Tracing a nanobody interface on a PadR family regulator

The target was a PadR family transcriptional regulator from Haloarculaceae, possibly just one domain of it: MAKEDRQQQVLQFLAEYDLALPPRAIYRNLRLHYNITFGYSSVDNYLDEFVEEGLCDRVDPEKLEERELVSLPSGRTHRAYYIITEKGRDKLSD

The starting nanobody was: QVQLQQSGGGLVQAGGSLRLSCAASGRIPDSYAFGWFRQAPGKEREFVGGIRLRNGLLTYADSVRGRFTISRDDAKATVYLQMNSLKPEDTAVYYCATGRVNGSDYDESDYDIWGQGTQVTVSS

Modelled complex:
Amino acid sequence: MAKEDRQQQVLQFLAEYDLALPPRAIYRNLRLHYNITFGYSSVDNYLDEFVEEGLCDRVDPEKLEERELVSLPSGRTHRAYYIITEKGRDKLSD
Amino acid sequence: QVQLQQSGGGLVQAGGSLRLSCAASGRIPDSYAFGWFRQAPGKEREFVGGIRLRNGLLTYADSVRGRFTISRDDAKATVYLQMNSLKPEDTAVYYCATGRVNGSDYDESDYDIWGQGTQVTVSS
């Protein structure tokens, strides 16, 4: 399976759930419901690439408890949650 | 073409409250957000807060977080800005806007449709 196909699976999951999730939860759902064969480190790397490309945003999970979307500073990945952007949704239509 | 009609501004004493309304003339796509902006005399227009239609997630400027609350009524196609604990520094013309936001809710260039503006004046 090509890298682009694996990336599409990750992005498709994020679009279907429309939630901000941590990398471990994203990986677990991909394993259980999408039968992926690639590992956690691949998922983590793809999420970083998505943020760099503007396809996902890193957000503060504590603010999500209040229904508020607060982007984390550039490069801050510790305990970050990831949510798909509208640009990310557009990528899936290509 | 969708239009935004604003109401609810006025004069209020510091510490008081006002509720602004922004009613859309038709349906707005789920990919859109509503944003509130304000422009004080002699200042640049600045983002106040917004709500994404797809998931209802909110964004607030630091200067208003905890004092202002955004809500919506889908049946009336209306977004509200509840402003509490008002300060003289909140005096401005307030605008609602809607547009397709790509990752950053405070970027006013993503907002295509703007309301007419509503004056809010907070006296000390």

The starting site had two main parts. The binder's CDR2 lay along the target's Arg67, Glu68 and Leu69, partly through backbone hydrogen bonds, while its Arg54 and Arg100 formed salt bridges with a target helix carrying Glu86 and Asp90. Residues are numbered sequentially along each chain, not by an antibody scheme.

All structures and outcomes here were computational predictions, and none was tested at the bench. Each candidate was made by substituting residues in the best binder so far, the incumbent, and was compared with it.

1. Asparagine 102 to serine altered a CDR3 residue that only grazed the target's Glu86 and Lys87. The predicted grip neither tightened nor loosened, and the incumbent stayed. Ser102 made a main-chain hydrogen bond with the target's Lys87, and the binder's Arg52 gained a salt bridge to the target's Asp57, but these evidently brought no net benefit.

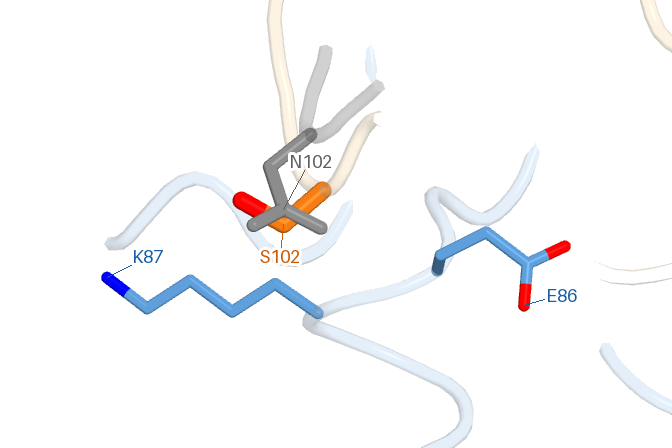
Asparagine 102 to serine beside the target's Glu86 and Lys87, with the old side chain gray, the new one orange and target residues blue. Here and below, any dashes link polar atoms that lie close in one sampled model; only those that persist from model to model count as bonds in the text.

2. Asparagine 55 to threonine came with asparagine 102 to glycine and glycine 103 to valine. In CDR2, Asn55 had hydrogen-bonded through its backbone to the target's Arg67; Asn102 had brushed the target's Glu86 and Lys87, and Gly103 its Asp57 and Thr85. When the set was modeled, the complex was greatly destabilized. No reliable pose emerged. Moving a glycine along CDR3 may have reshaped the loop, but no single substitution could be blamed.

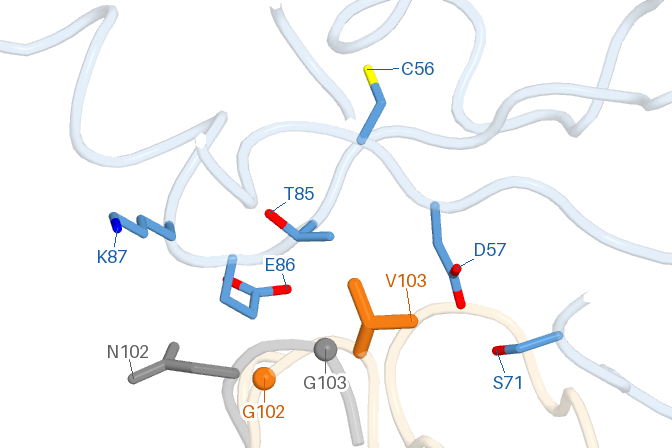
Glycine 103 to valine and asparagine 102 to glycine, overlaid near the target's Asp57, Thr85, Glu86 and Lys87.

3. Serine 31 to histidine enlarged a CDR1 residue that rested against the target's Glu86. This binder was predicted to engage the target less tightly than the incumbent did. It could not be placed with confidence, so crowding of the helix by the imidazole ring remained only a guess.

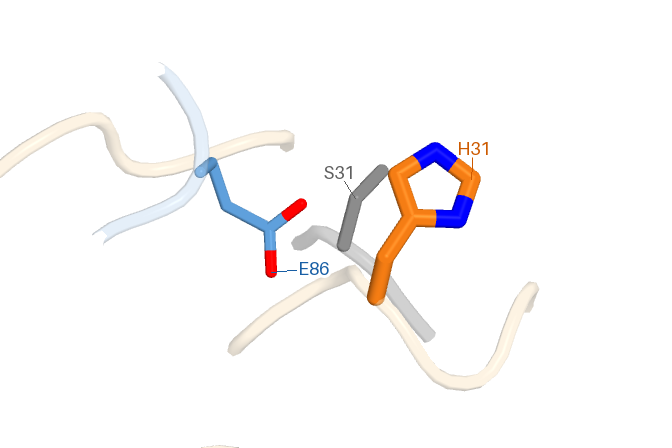
Serine 31 to histidine next to the target's Glu86.

4. Serine 31 to valine was combined with leucine 58 to phenylalanine and threonine 59 to asparagine. Ser31 had leaned on the target's Glu86. In CDR2, Leu58 had paired its backbone with the target's Arg67 and Leu69, and Thr59 had skimmed the target's Glu68 and Leu69. The predicted grip loosened. With no dependable pose, the loss could not be traced to a particular contact or substitution.

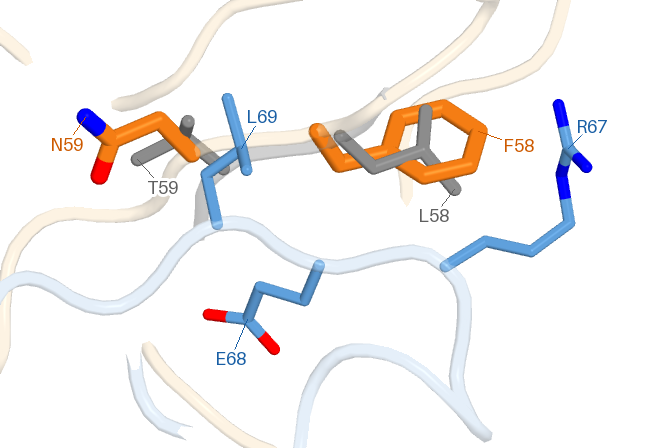
Leucine 58 to phenylalanine and threonine 59 to asparagine along the target's Arg67, Glu68 and Leu69.

5. Serine 31 to asparagine, arginine 52 to tyrosine and arginine 100 to glutamate touched all three CDRs. Ser31 had contacted the target's Glu86, Arg52 its Leu69, and Arg100 had formed salt bridges with its Glu86 and Asp90. In the model, the complex was severely destabilized and its arrangement uncertain. Turning a positive charge negative opposite acidic residues was the obvious suspect, though it was not tested separately.

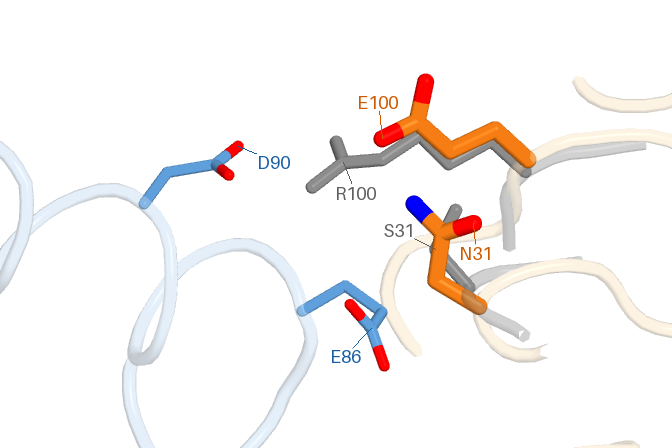
Arginine 100 to glutamate and serine 31 to asparagine, overlaid near the target's Glu86 and Asp90.

6. Leucine 58 to phenylalanine was made alone, at the residue whose backbone paired with the target's Arg67 and Leu69. This binder was predicted to engage the target more tightly, and it became the incumbent. Phe58 kept the pairing and also lay against the target's Arg67, plausibly because a flat ring suits arginine's long side chain. The binder's Arg52 again reached the target's Asp57, but that salt bridge had not sufficed in candidate 1.

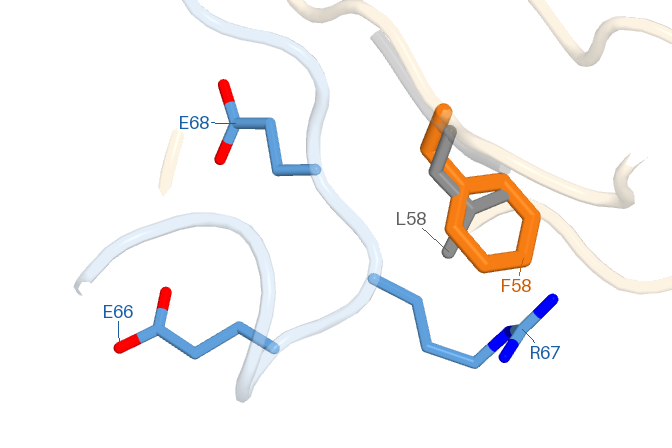
Leucine 58 to phenylalanine beside the target's Glu66, Arg67 and Glu68.

7. Glycine 56 to proline changed a CDR2 residue that made only glancing contact with the target's Arg67. The predicted grip loosened. Pro56 was just as peripheral, and the binder's Asn55 even gained a hydrogen bond to the backbone of the target's Asp18. The contacts did not explain the loss; proline's restricted backbone may have strained the loop.

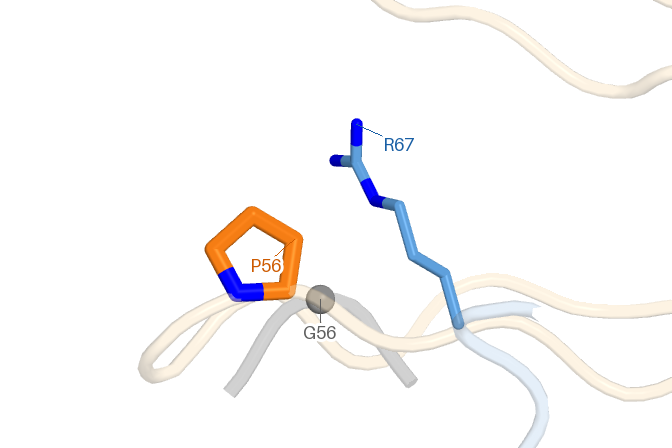
Glycine 56 to proline near the target's Arg67.

8. Asparagine 102 to threonine returned to the residue at the fringe of the target's Glu86 and Lys87. When it was modeled, the complex was stabilized, and the substitution was carried forward with Phe58. Thr102 only brushed those same residues and the target's Asp90, so its contacts offered no clear reason for the gain.

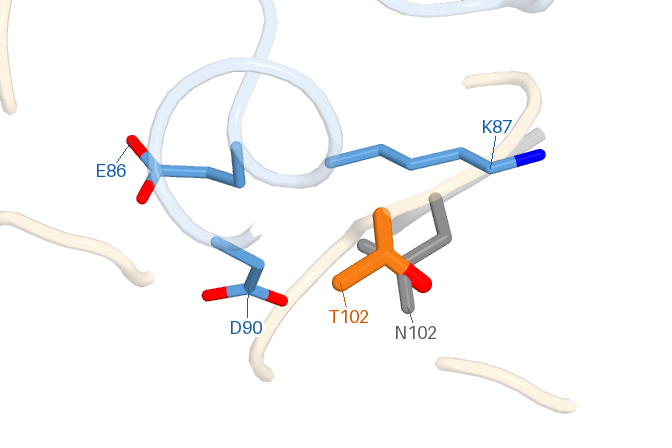
Asparagine 102 to threonine facing the target's Glu86, Lys87 and Asp90.

9. Serine 31 to asparagine was made alone, against the target's Glu86. This binder was predicted to engage the target about as tightly as the incumbent, which was retained. Asn31 rested on that glutamate as serine had. The position apparently tolerated a modest polar side chain, which pointed to the other substitutions as the trouble in candidate 5.

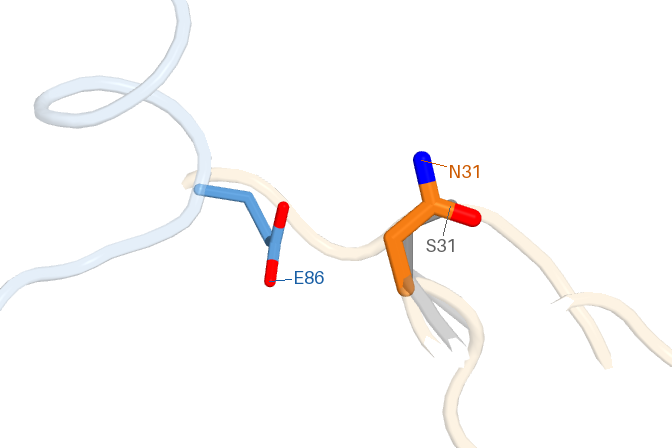
Serine 31 to asparagine next to the target's Glu86.

10. Arginine 52 to lysine came with glycine 56 to arginine and serine 104 to asparagine. Arg52 had formed a salt bridge with the target's Asp57 and lain against its Leu69; Gly56 had grazed the target's Arg67, and Ser104, in CDR3, had no persistent partner. The predicted grip tightened greatly, and all three entered the incumbent. Lys52 kept the salt bridge, Arg56 skimmed the target's Leu69, and Asn104 hydrogen-bonded to the backbone of the target's Val51 and Cys56 while resting on its Gly54. The whole binder also shifted: Phe58 left the target's Arg67 to pair with Leu69 and Ser71, and Asn55 settled against the target's Leu69 and Ile83. The new seating and the amide's bonds probably both helped, but this candidate could not apportion the credit.

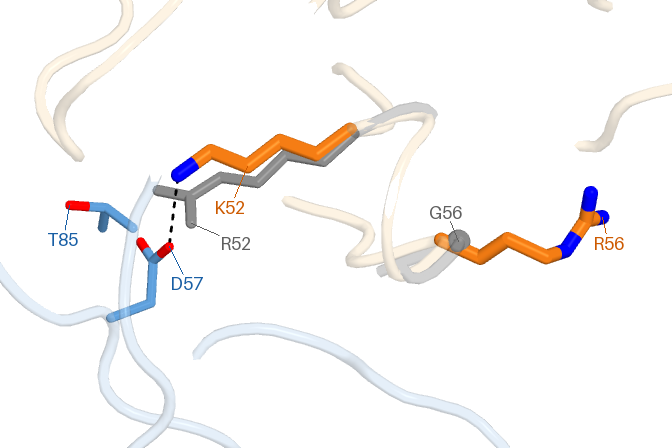
Arginine 52 to lysine and glycine 56 to arginine, with the binders superimposed near the target's Asp57 and Thr85.

11. Arginine 54 to glutamine neutralized a CDR2 residue that formed a salt bridge with the target's Glu86 but also lay near its Arg89. The modeled complex was essentially unaffected, and the incumbent stayed. Gln54 held no lasting contact, and the binder's Asn55 came away from the target's Ile83. Losing the attraction may have been offset by relieving the repulsion.

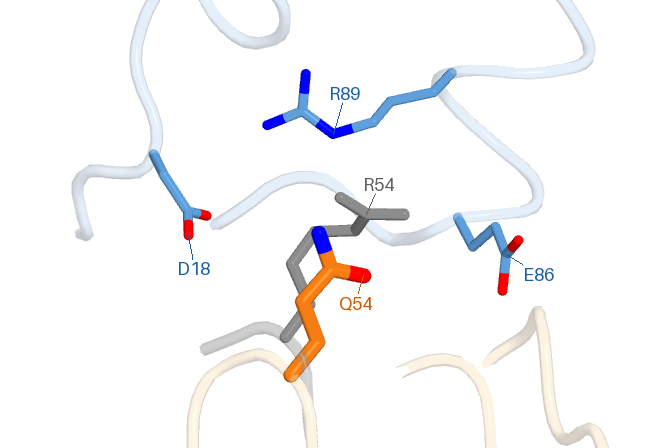
Arginine 54 to glutamine among the target's Asp18, Glu86 and Arg89.

12. Asparagine 55 to tryptophan, leucine 57 to isoleucine and threonine 102 to glutamate were made together. Asn55 had lain against the target's Leu69 and Ile83, and Leu57 against its Asp57, Leu69, Val70 and Ser71. Thr102 now rested on the target's Glu86 and Lys87, with its backbone bonded to both and to Thr85. This binder was predicted to engage the target far less tightly. Trp55 contacted the target's Asp18 instead, Ile57 retained only Leu69, and Glu102 lost the Thr85 bond and sat near the target's Asp90. Poorer packing and charge repulsion were both plausible causes.

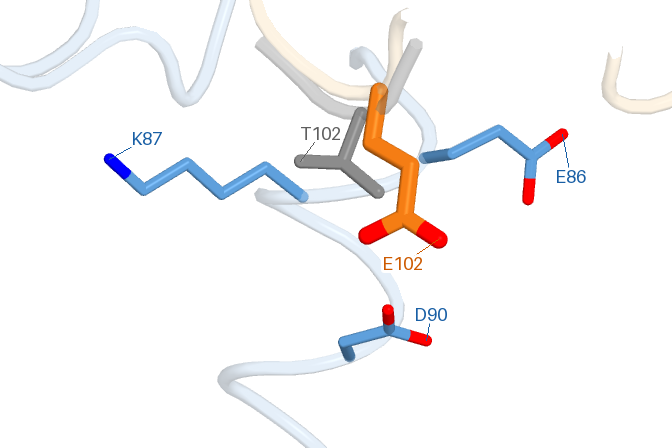
Threonine 102 to glutamate beside the target's Glu86, Lys87 and Asp90.

13. Arginine 56 to serine, leucine 57 to arginine and phenylalanine 58 to leucine rewrote a run of CDR2. Arg56 had grazed the target's Leu69, Leu57 had nestled between its Asp57 and the loop from Leu69 to Ser71, and Phe58 had paired with that loop's backbone. The predicted grip loosened sharply, and no credible pose remained. A charge in Leu57's partly nonpolar berth may have been costly, though its effect was not isolated.

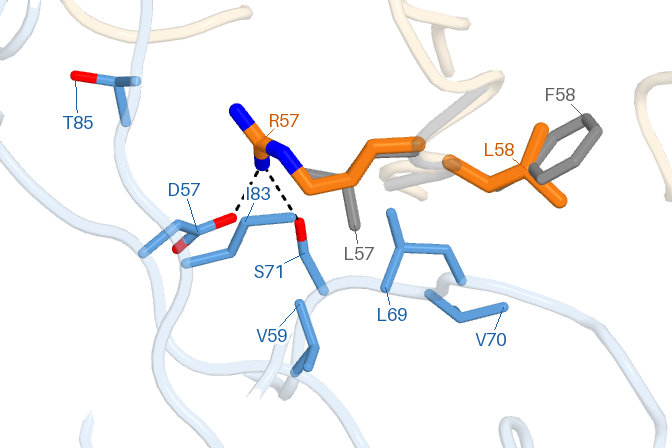
Leucine 57 to arginine and phenylalanine 58 to leucine near the target's Asp57, Val59, Leu69, Val70, Ser71 and Ile83.

14. Arginine 54 to lysine accompanied arginine 56 to leucine and leucine 57 to phenylalanine. Arg54 had been paired with the target's Glu86, Arg56 had skimmed its Leu69, and Leu57 had fitted against its Asp57, Leu69, Val70 and Ser71. When these were modeled, the complex was greatly destabilized, with no trustworthy arrangement. Every candidate replacing Leu57 had fared badly, suggesting a shape-sensitive site, but each had carried other substitutions too.

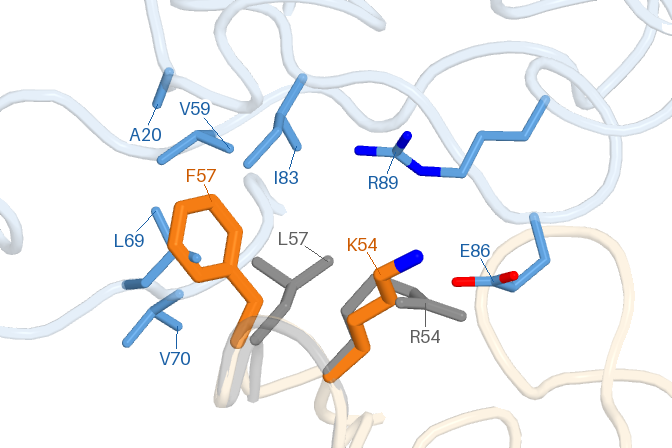
Leucine 57 to phenylalanine and arginine 54 to lysine, overlaid near the target's Val59, Leu69, Val70, Ile83, Glu86 and Arg89.

15. Asparagine 104 to glycine removed the side chain that bonded to the backbone of the target's Val51 and Cys56. This binder was predicted to engage the target less tightly than the incumbent did. Gly104 merely brushed the target's Gly54 and Asp57, and the binder's Thr102 lost its hold on the target's Glu86. The amide therefore seemed to anchor CDR3, although glycine's flexibility could also have contributed.

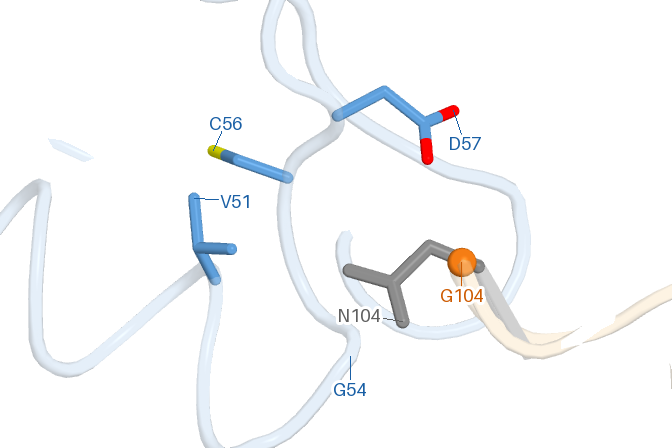
Asparagine 104 to glycine beside the target's Val51, Gly54, Cys56 and Asp57.

16. Threonine 102 to asparagine restored the original residue where threonine lay against the target's Glu86 and Lys87 and bonded through its backbone to them and Thr85. The predicted grip neither tightened nor loosened, so Thr102 stayed. Asn102 kept all those hydrogen bonds and gave up only the packing on Glu86. In this pose the main chain apparently did most of the work.

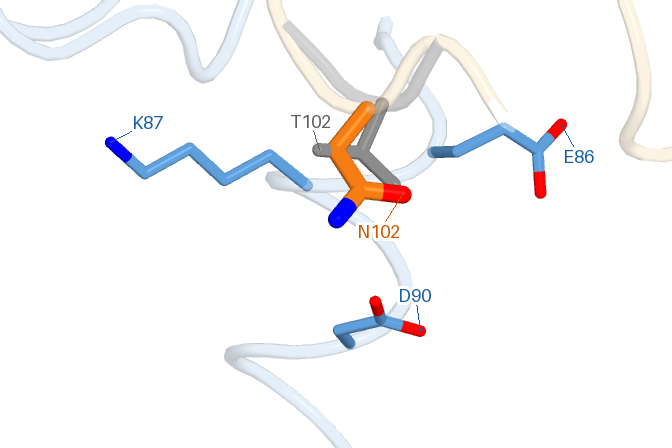
Threonine 102 to asparagine facing the target's Glu86, Lys87 and Asp90.

17. Arginine 54 to glycine was joined by arginine 100 to serine and valine 101 to tryptophan. Arg54 and Arg100 had formed salt bridges with the target's Glu86 and Asp90, respectively, and Val101 had only just reached Glu86. The modeled complex was heavily destabilized and could not be reliably positioned. Since Arg54's charge had been dispensable alone, suspicion fell on losing both arginines, on the bulky tryptophan, or on a more flexible CDR2.

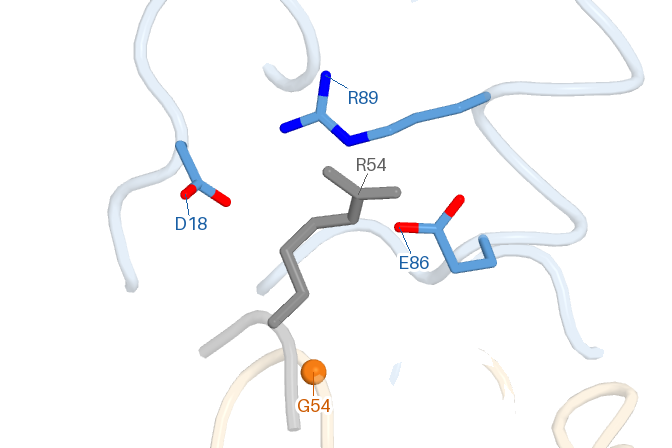
Arginine 54 to glycine among the target's Asp18, Glu86 and Arg89.

18. Phenylalanine 58 to leucine reverted the residue whose backbone paired with the target's Leu69 and Ser71. This binder was predicted to engage the target as tightly as the incumbent, which was kept. Leu58 preserved the pairing and lay against the target's Val70. The ring's earlier advantage had probably lapsed when the binder moved away from the target's Arg67.

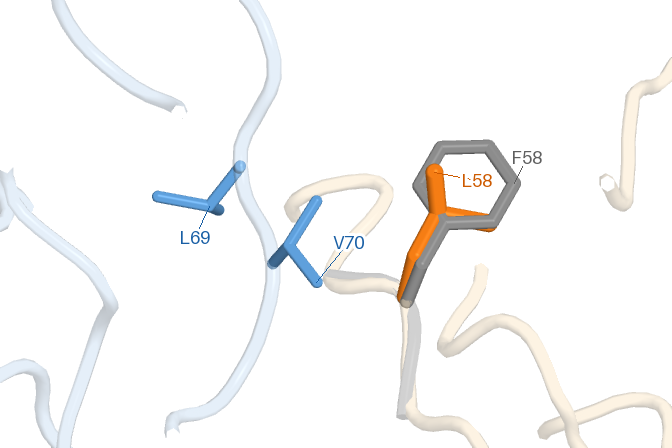
Phenylalanine 58 to leucine beside the target's Leu69 and Val70.

The best design overall was candidate 10, which carried Lys52, Arg56, Phe58, Thr102 and Asn104. It had a confidently modeled interface and was predicted to bind far better than the starting nanobody.

Its sequence was: QVQLQQSGGGLVQAGGSLRLSCAASGRIPDSYAFGWFRQAPGKEREFVGGIKLRNRLFTYADSVRGRFTISRDDAKATVYLQMNSLKPEDTAVYYCATGRVTGNDYDESDYDIWGQGTQVTVSS

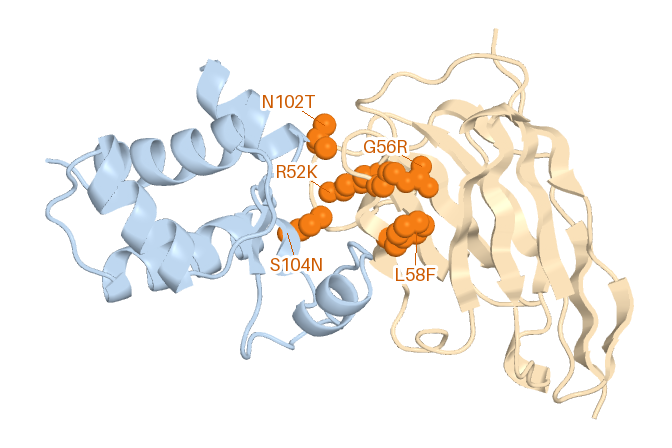
The whole final complex, with the target pale blue, the binder pale orange and side chains that differ from the start shown as orange spheres.

The predictions favored a binder that held both the target's loop from Leu69 to Ser74 and the helix beginning at its Glu86. On the loop, binder position 58 supplied backbone pairing and accepted phenylalanine or leucine, while Leu57 and Asn55 packed alongside and were best left alone. The binder's Thr59, Tyr60, Asp62 and Arg65 extended this contact, though their contributions were not isolated. At the helix, position 102 suited a small, neutral polar residue, threonine or asparagine, with its backbone available for bonding. Asparagine at 104, reaching the backbone of the target's Val51 and Cys56, had the clearest individual support in the final pose.

The favored designs also kept positive side chains at 52 and 100, opposite the target's Asp57 and Asp90, whereas the charge at 54 was optional. The predictions disfavored proline at 56, glycine at 104 and, in the starting pose, histidine at 31. On the weaker evidence of combined substitutions, they also argued against tryptophan at 55, replacing Leu57, and acidic residues at 100 or 102, where they would face the target's own carboxylates.